# Side-chain requirements of a nanobody against a DUF2283 protein

The target was a DUF2283 domain-containing protein from Chloroflexota. Its site consisted mainly of strands and adjoining loops, where aromatic and aliphatic side chains lay among charged ones.

Target sequence: MQIDYDPQADAIYIRLRGGNVDDTREISKYIYVDVDKTGVPLGLEILFASHVLADKDMTSVTLNIGHSLQVTS

Starting nanobody sequence: QVQLQESGGGSVQPGGSLTLSCAASGYTSSIDIMGWFRQAPGKENEGVAAIRIKGGFTTYADSVKGRFTISRDNAKDTVYLRMNSLKPEDTAIYYCASQVKTGNYSANFDYWGQGTQVTVSS

Predicted complex (target, then binder):
Amino acid sequence: MQIDYDPQADAIYIRLRGGNVDDTREISKYIYVDVDKTGVPLGLEILFASHVLADKDMTSVTLNIGHSLQVTS
Amino acid sequence: QVQLQESGGGSVQPGGSLTLSCAASGYTSSIDIMGWFRQAPGKENEGVAAIRIKGGFTTYADSVKGRFTISRDNAKDTVYLRMNSLKPEDTAIYYCASQVKTGNYSANFDYWGQGTQVTVSS
């Protein structure tokens, strides 16, 4: 998963998987999902992101990985 | 490549109206989004309005909702920003920018116009 931020356009793009974009669906006025021919999500776009997100710090992202079972190593 | 040319800027009194135009040329069939952005002296660039070419979805900054309207001429590669009820706070250089489809993702707004000045003062 790759996250891009364009600071001039204040736009975020979250790349979920590779593929060819067939359609774009509006989730909200600021949030859109790119899908392929079969409806699989490829990416999520947030326009004017600094006005949408509570955290204005676009220089960091935190990924919290939930608890998982580790057997060895 | 895409080239963008803004026009329509100028000076108006508070409460006045202006319409900005952005003409696109080059590989315009690749344009996914066209948008208007502004930068006031000493401030960061901010998004004002955007229109997605396929589907016609529009996005507006809260500060301009109800006063500004983005539209597109379907026969021309031109978008407009109609600005009504202008306030001194709207004073800025206004830029047109486009996001194009390239391969498998929509990445950045890579193409920007040179900007047009809008001044609102009494």

All structures and effects on binding described here were computed by a predictive model, and none was measured in a laboratory. Numbering runs sequentially along each chain and follows no antibody scheme. Each variant was made from, and compared with, the incumbent, the best design at that point.

## 1. Positions 58, 59 and 109

With aspartate in place of Thr58, glycine in place of Thr59 and alanine in place of Phe109, the nanobody was predicted to bind far less tightly. Thr59 in CDR2 had rested against target Tyr30, Leu47 and Phe48, and Phe109 in CDR3 against target Ala9, Ala11 and Leu47. The variant could not be placed reliably, perhaps because both nonpolar patches lost their cover.

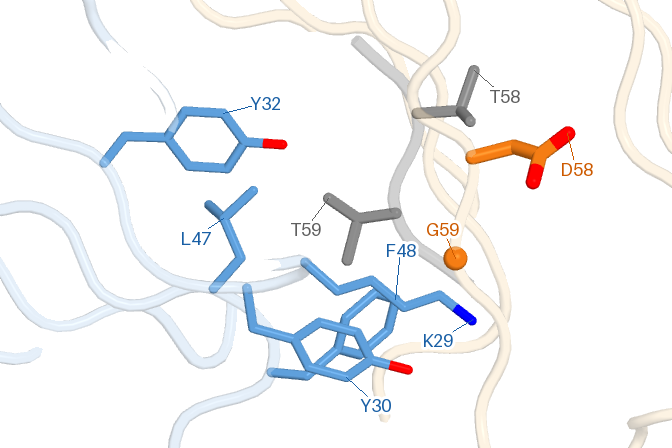
Glycine in place of Thr59 and aspartate in place of Thr58 near target Tyr30 and Tyr32, with old side chains gray, new ones orange and target residues blue. Throughout, dashed lines are the polar contacts of just the one model drawn; the discussion ignores those that don't recur across predictions.

## 2. Positions 52 and 108

The predicted outcome of histidine in place of Arg52 and arginine in place of Asn108 was improved engagement, and both were kept. In CDR2, His52 still lay against target Tyr32 but gave up arginine's contact with target Thr24 and salt bridge to Glu45. Position 108 in CDR3 only grazed target Asp6, before and after. These contacts did not explain the gain.

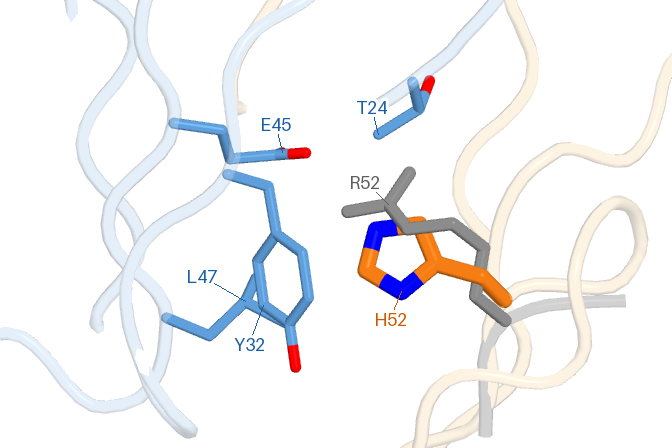
Histidine in place of Arg52, near target Thr24, Tyr32 and Glu45.

## 3. Positions 59 and 105

With valine in place of Thr59 and serine in place of Tyr105, the modelled grip loosened. Valine preserved threonine's packing but, lacking a hydroxyl, lost hydrogen bonds to target Tyr32 and the Lys29 backbone. In CDR3, Ser105 traded packing against target Tyr13 for a backbone hydrogen bond to Arg15. Either loss could have mattered.

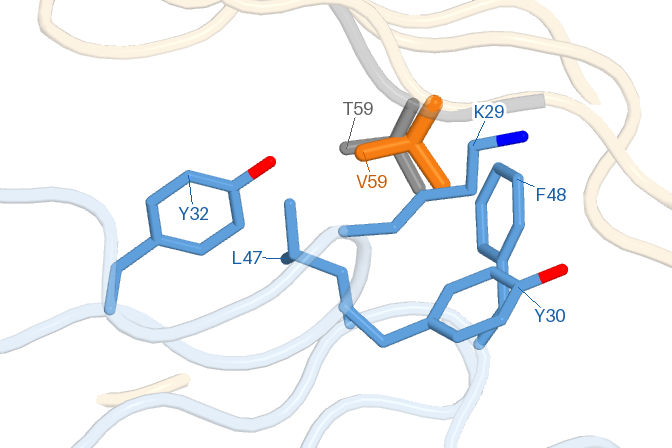
Valine in place of Thr59, near target Lys29, Tyr30 and Tyr32.

## 4. Positions 50 and 105

When tryptophan was introduced in place of Ala50 and valine in place of Tyr105, the computed verdict was severe impairment. No dependable complex emerged. Ala50 in CDR2 had just reached target Leu47 and Phe48, possibly leaving no room for an indole, while valine removed the ring that had met target Tyr13.

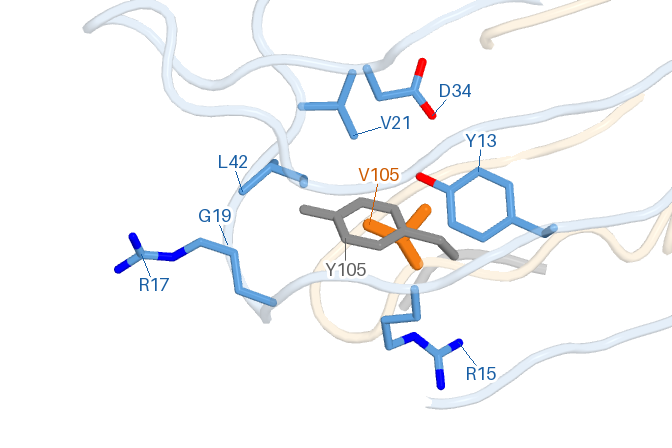
Valine in place of Tyr105, near target Tyr13 and Arg15.

## 5. Positions 58 and 106

Carrying glycine in place of Thr58 and asparagine in place of Ser106, the nanobody was greatly impaired in predicted binding. Both positions remained marginal, 58 beside target Lys29 and Tyr32, and 106 in CDR3 beside target Asp4 and Tyr13. The contacts offered little explanation, although glycine may have made CDR2 too flexible.

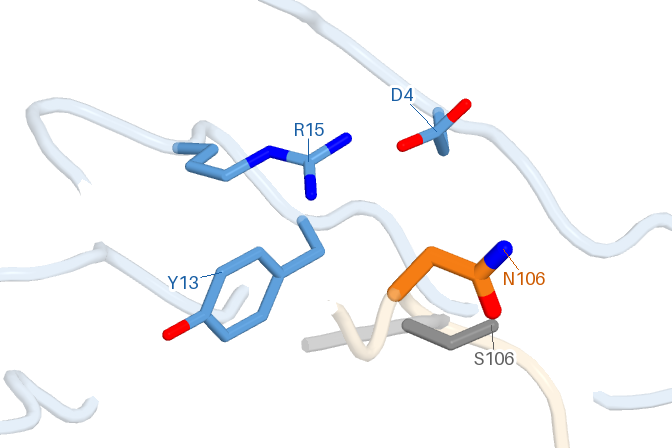
Asparagine in place of Ser106, near target Asp4 and Tyr13.

## 6. Positions 59, 105 and 108

For lysine in place of Thr59, asparagine in place of Tyr105 and tyrosine in place of Arg108, the predicted binding outlook was strongly negative. Asn105 gained hydrogen bonds to target Tyr13 and Arg15, and Tyr108 settled against target Asp4 and Asp6. However, Lys59 lost threonine's hydrogen bonds and its contact with target Tyr30, which also lost bonds to binder Tyr60 and Asp62. That disruption plausibly outweighed the gains.

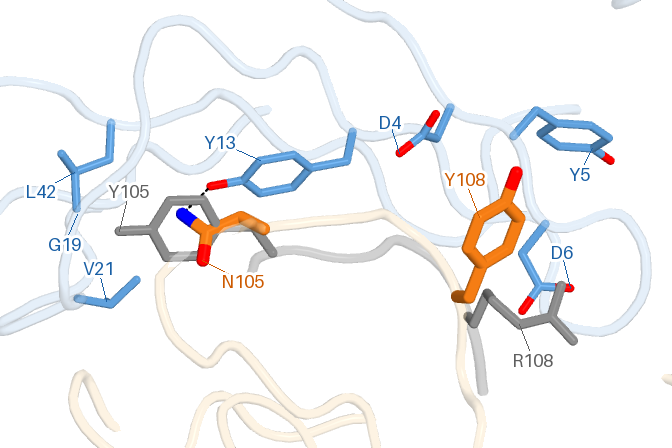
Asparagine in place of Tyr105 and tyrosine in place of Arg108, near target Asp4, Asp6 and Tyr13.

## 7. Positions 57, 107 and 108

With arginine in place of Phe57, valine in place of Ala107 and asparagine in place of Arg108, far weaker binding was expected. Phe57 in CDR2 had covered target Glu26 and Tyr32, while Ala107 in CDR3 had nestled among target Asp4, Ala11, Ile12 and Tyr13. Valine may have crowded that space, but the variant's placement was too uncertain to tell.

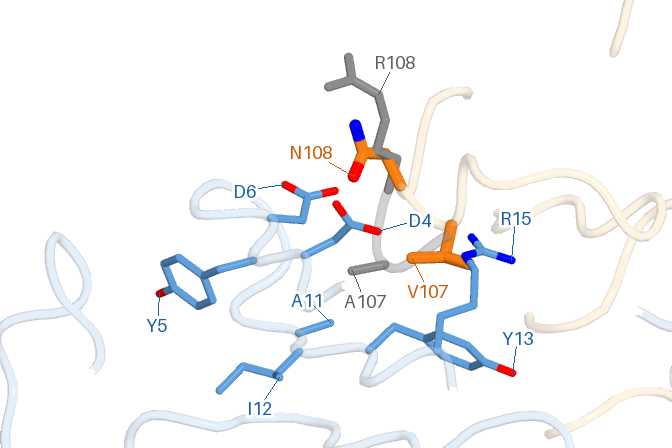
Valine in place of Ala107 and asparagine in place of Arg108, near target Asp4, Asp6 and Tyr13.

## 8. Positions 57 and 105

The result of leucine in place of Phe57 and arginine in place of Tyr105 was better predicted engagement, making this variant the incumbent. Leu57 retained contact with target Tyr32 and exchanged Glu26 for Thr24 and Arg25. Whereas tyrosine had met only target Tyr13, Arg105 lay along Tyr13, Val21 and Leu42, hydrogen bonding to Tyr13 and the backbones of Arg17, Gly19 and Leu42. Its long stem and several donors probably suited this region, although neither change was tested alone.

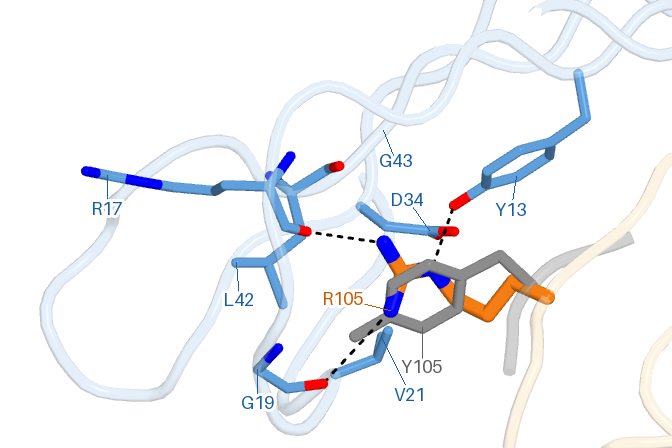
Arginine in place of Tyr105, near target Tyr13, Arg17, Gly19, Val21 and Leu42.

## 9. Positions 108 and 109

With isoleucine in place of Arg108 and serine in place of Phe109, the computed grip slackened sharply. No credible arrangement was found. Arg108 had merely brushed target Asp6, so loss of the ring against target Ala9 and Leu47 seemed the likelier cause.

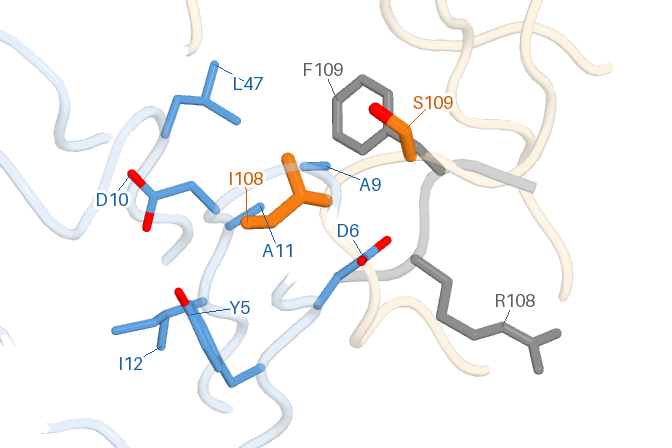
Serine in place of Phe109 and isoleucine in place of Arg108, laid onto the earlier design's pose near target Asp6, Ala9 and Leu47.

## 10. Positions 33, 54 and 106

When leucine was introduced in place of Ile33, glycine in place of Lys54 and threonine in place of Ser106, the predicted verdict was impairment. Leu33 in CDR1 maintained contact with target Leu47, and Thr106 leaned on target Asp4. Gly54 in CDR2, however, lost lysine's hydrogen bond to the target Asp22 backbone. Bonds from binder Gln99 to target Glu45 and binder Arg105 to target Tyr13 also vanished, possibly adding to the cost.

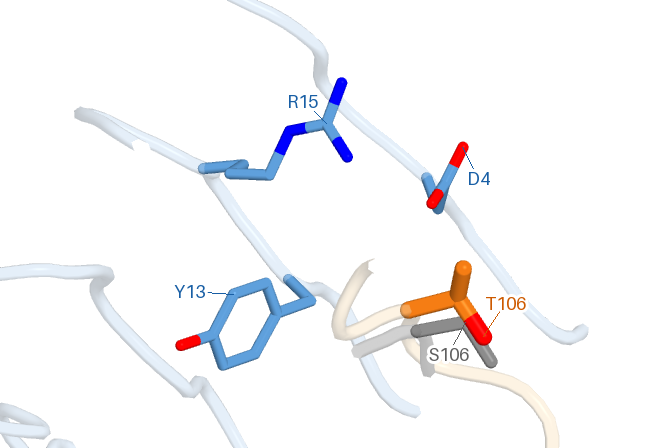
Threonine in place of Ser106, near target Asp4, Tyr13 and Arg15.

## 11. Positions 59, 106 and 107

Carrying arginine in place of Thr59, phenylalanine in place of Ser106 and glutamine in place of Ala107, the nanobody fell far below the incumbent in modelled binding. Its position was unresolved. All three side chains had grown, suggesting crowding near target Tyr30 and Phe48, or around Asp4 and Tyr13.

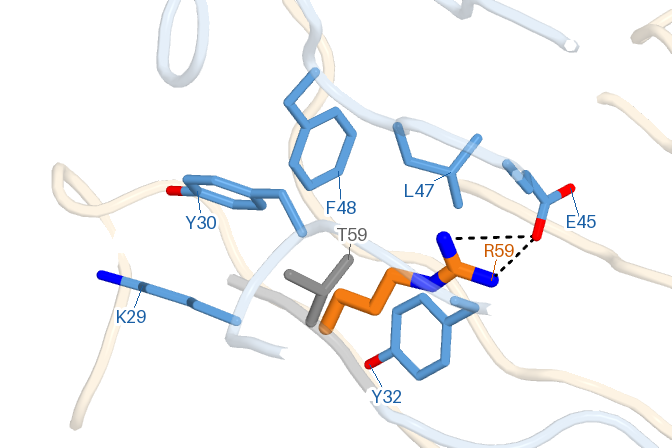
Arginine in place of Thr59, near target Tyr30 and Phe48.

## 12. Positions 59 and 107

For phenylalanine in place of Thr59 and isoleucine in place of Ala107, the computed binding outlook was much poorer. No trustworthy complex resulted. Threonine had fitted against target Tyr30 and Phe48, and alanine against the target strands bearing Asp4 and Tyr13, so even nonpolar bulk was apparently unwelcome at one or both sites.

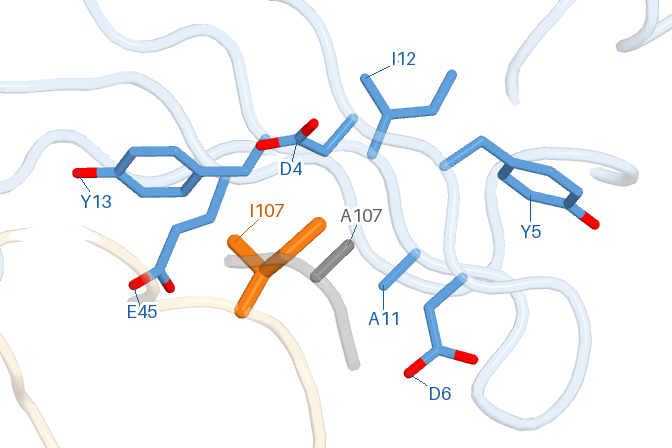
Isoleucine in place of Ala107, near target Asp4, Ala11 and Tyr13.

## 13. Positions 52 and 109

With alanine in place of His52 and tryptophan in place of Phe109, the nanobody was predicted to bind much less tightly. Alanine removed the ring facing target Tyr32, and tryptophan may have been too large beside target Ala9 and Leu47. Without a reliable structure, both explanations remained conjectural.

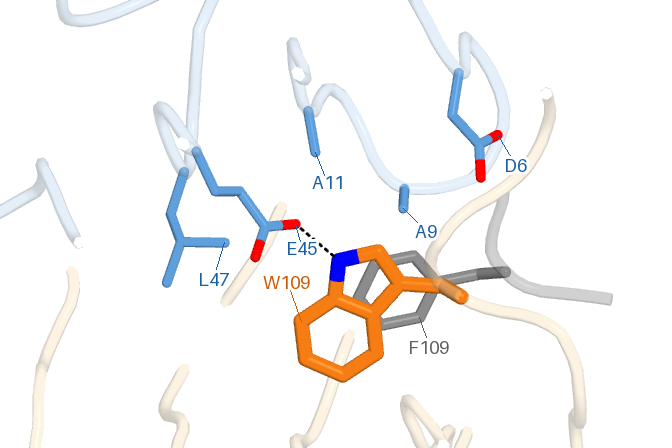
Tryptophan in place of Phe109, near target Ala9 and Leu47.

## 14. Positions 104 and 108

The outcome of glutamine in place of Asn104 and lysine in place of Arg108 was essentially unchanged predicted engagement, and the incumbent stood. In CDR3, Gln104 rested against target Arg15, to which asparagine had hydrogen bonded. Lys108 preserved the positive charge and glancing contact with target Asp6. Both positions appeared to tolerate conservative changes.

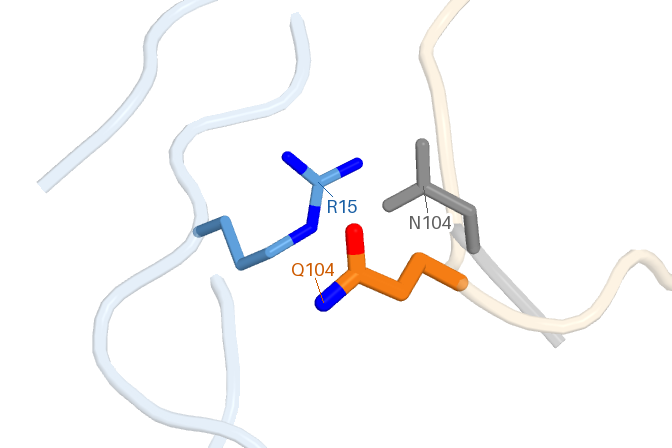
Glutamine in place of Asn104, near target Arg15.

## 15. Positions 107 and 109

With proline in place of Ala107 and leucine in place of Phe109, the predicted grip weakened greatly. The variant had no well-defined placement. Proline may have distorted CDR3 where it met the target strands, while leucine offered target Ala9 and Leu47 less surface than the ring had.

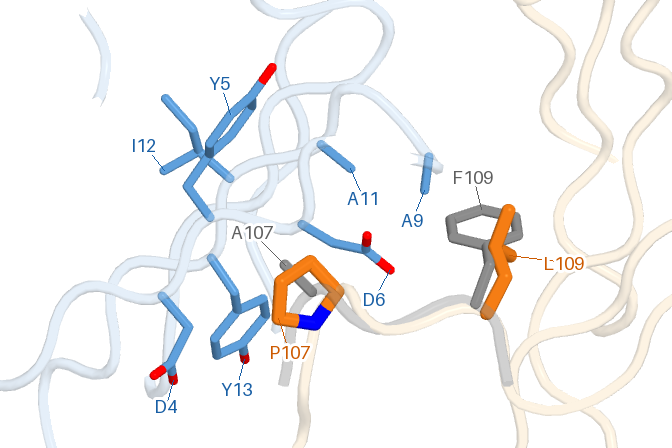
Proline in place of Ala107 and leucine in place of Phe109, near target Asp4, Ala9 and Ala11.

## 16. Positions 58, 99 and 106

When leucine was introduced in place of Thr58, lysine in place of Gln99 and threonine in place of Ser106, the computed verdict was improvement, and all three were kept. In CDR3, Lys99 turned a hydrogen bond with target Glu45 into a salt bridge. Leu58 preserved a backbone bond to target Tyr32, and Thr106 only skimmed target Asp4 and Tyr13. New hydrogen bonds joined binder His52 to target Glu45 and the binder's Ala107 backbone to target Asp4. Charge pairing was a plausible contributor, but was not isolated.

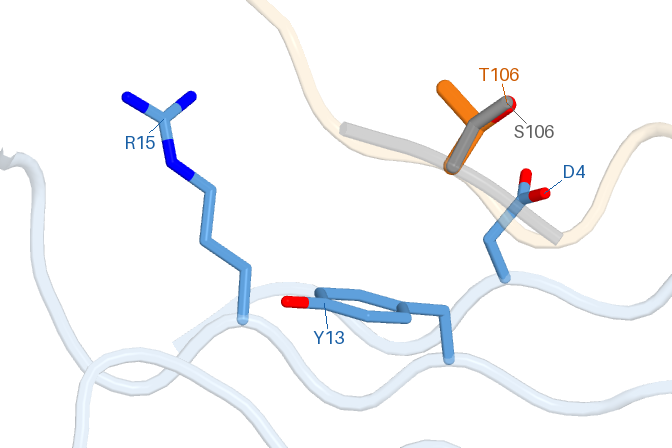
Threonine in place of Ser106, beside target Asp4, Tyr13 and Arg15.

## The final design and the target's preferences

Variant 16 was the best overall and was predicted to bind far better than the starting nanobody, with moderate confidence in its interface. It had acquired His52, Leu57, Leu58, Lys99, Arg105, Thr106 and Arg108.

Final sequence: QVQLQESGGGSVQPGGSLTLSCAASGYTSSIDIMGWFRQAPGKENEGVAAIHIKGGLLTYADSVKGRFTISRDNAKDTVYLRMNSLKPEDTAIYYCASKVKTGNRTARFDYWGQGTQVTVSS

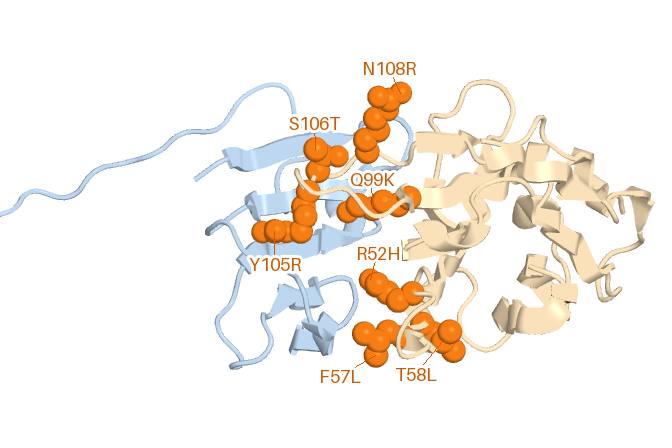
The final complex, with the target pale blue, the binder pale orange and side chains differing from the start as orange spheres.

Because changes always came in groups, preferences at single positions remained inferences. In CDR3, the predictions favored arginine at 105 reaching the target backbone near Tyr13, a positive charge at 99 opposite target Glu45, a small alanine at 107 against the strands, and phenylalanine at 109 over target Ala9 and Leu47. In CDR2, they favored histidine at 52 and leucine at 57 around target Tyr32, with threonine at 59 supplying both compact packing and a hydroxyl.

The predictions disfavored variants with glycine at binder position 54 or 58 or tryptophan at 50 and, most consistently, every variant that replaced the binder's Thr59, Ala107 or Phe109.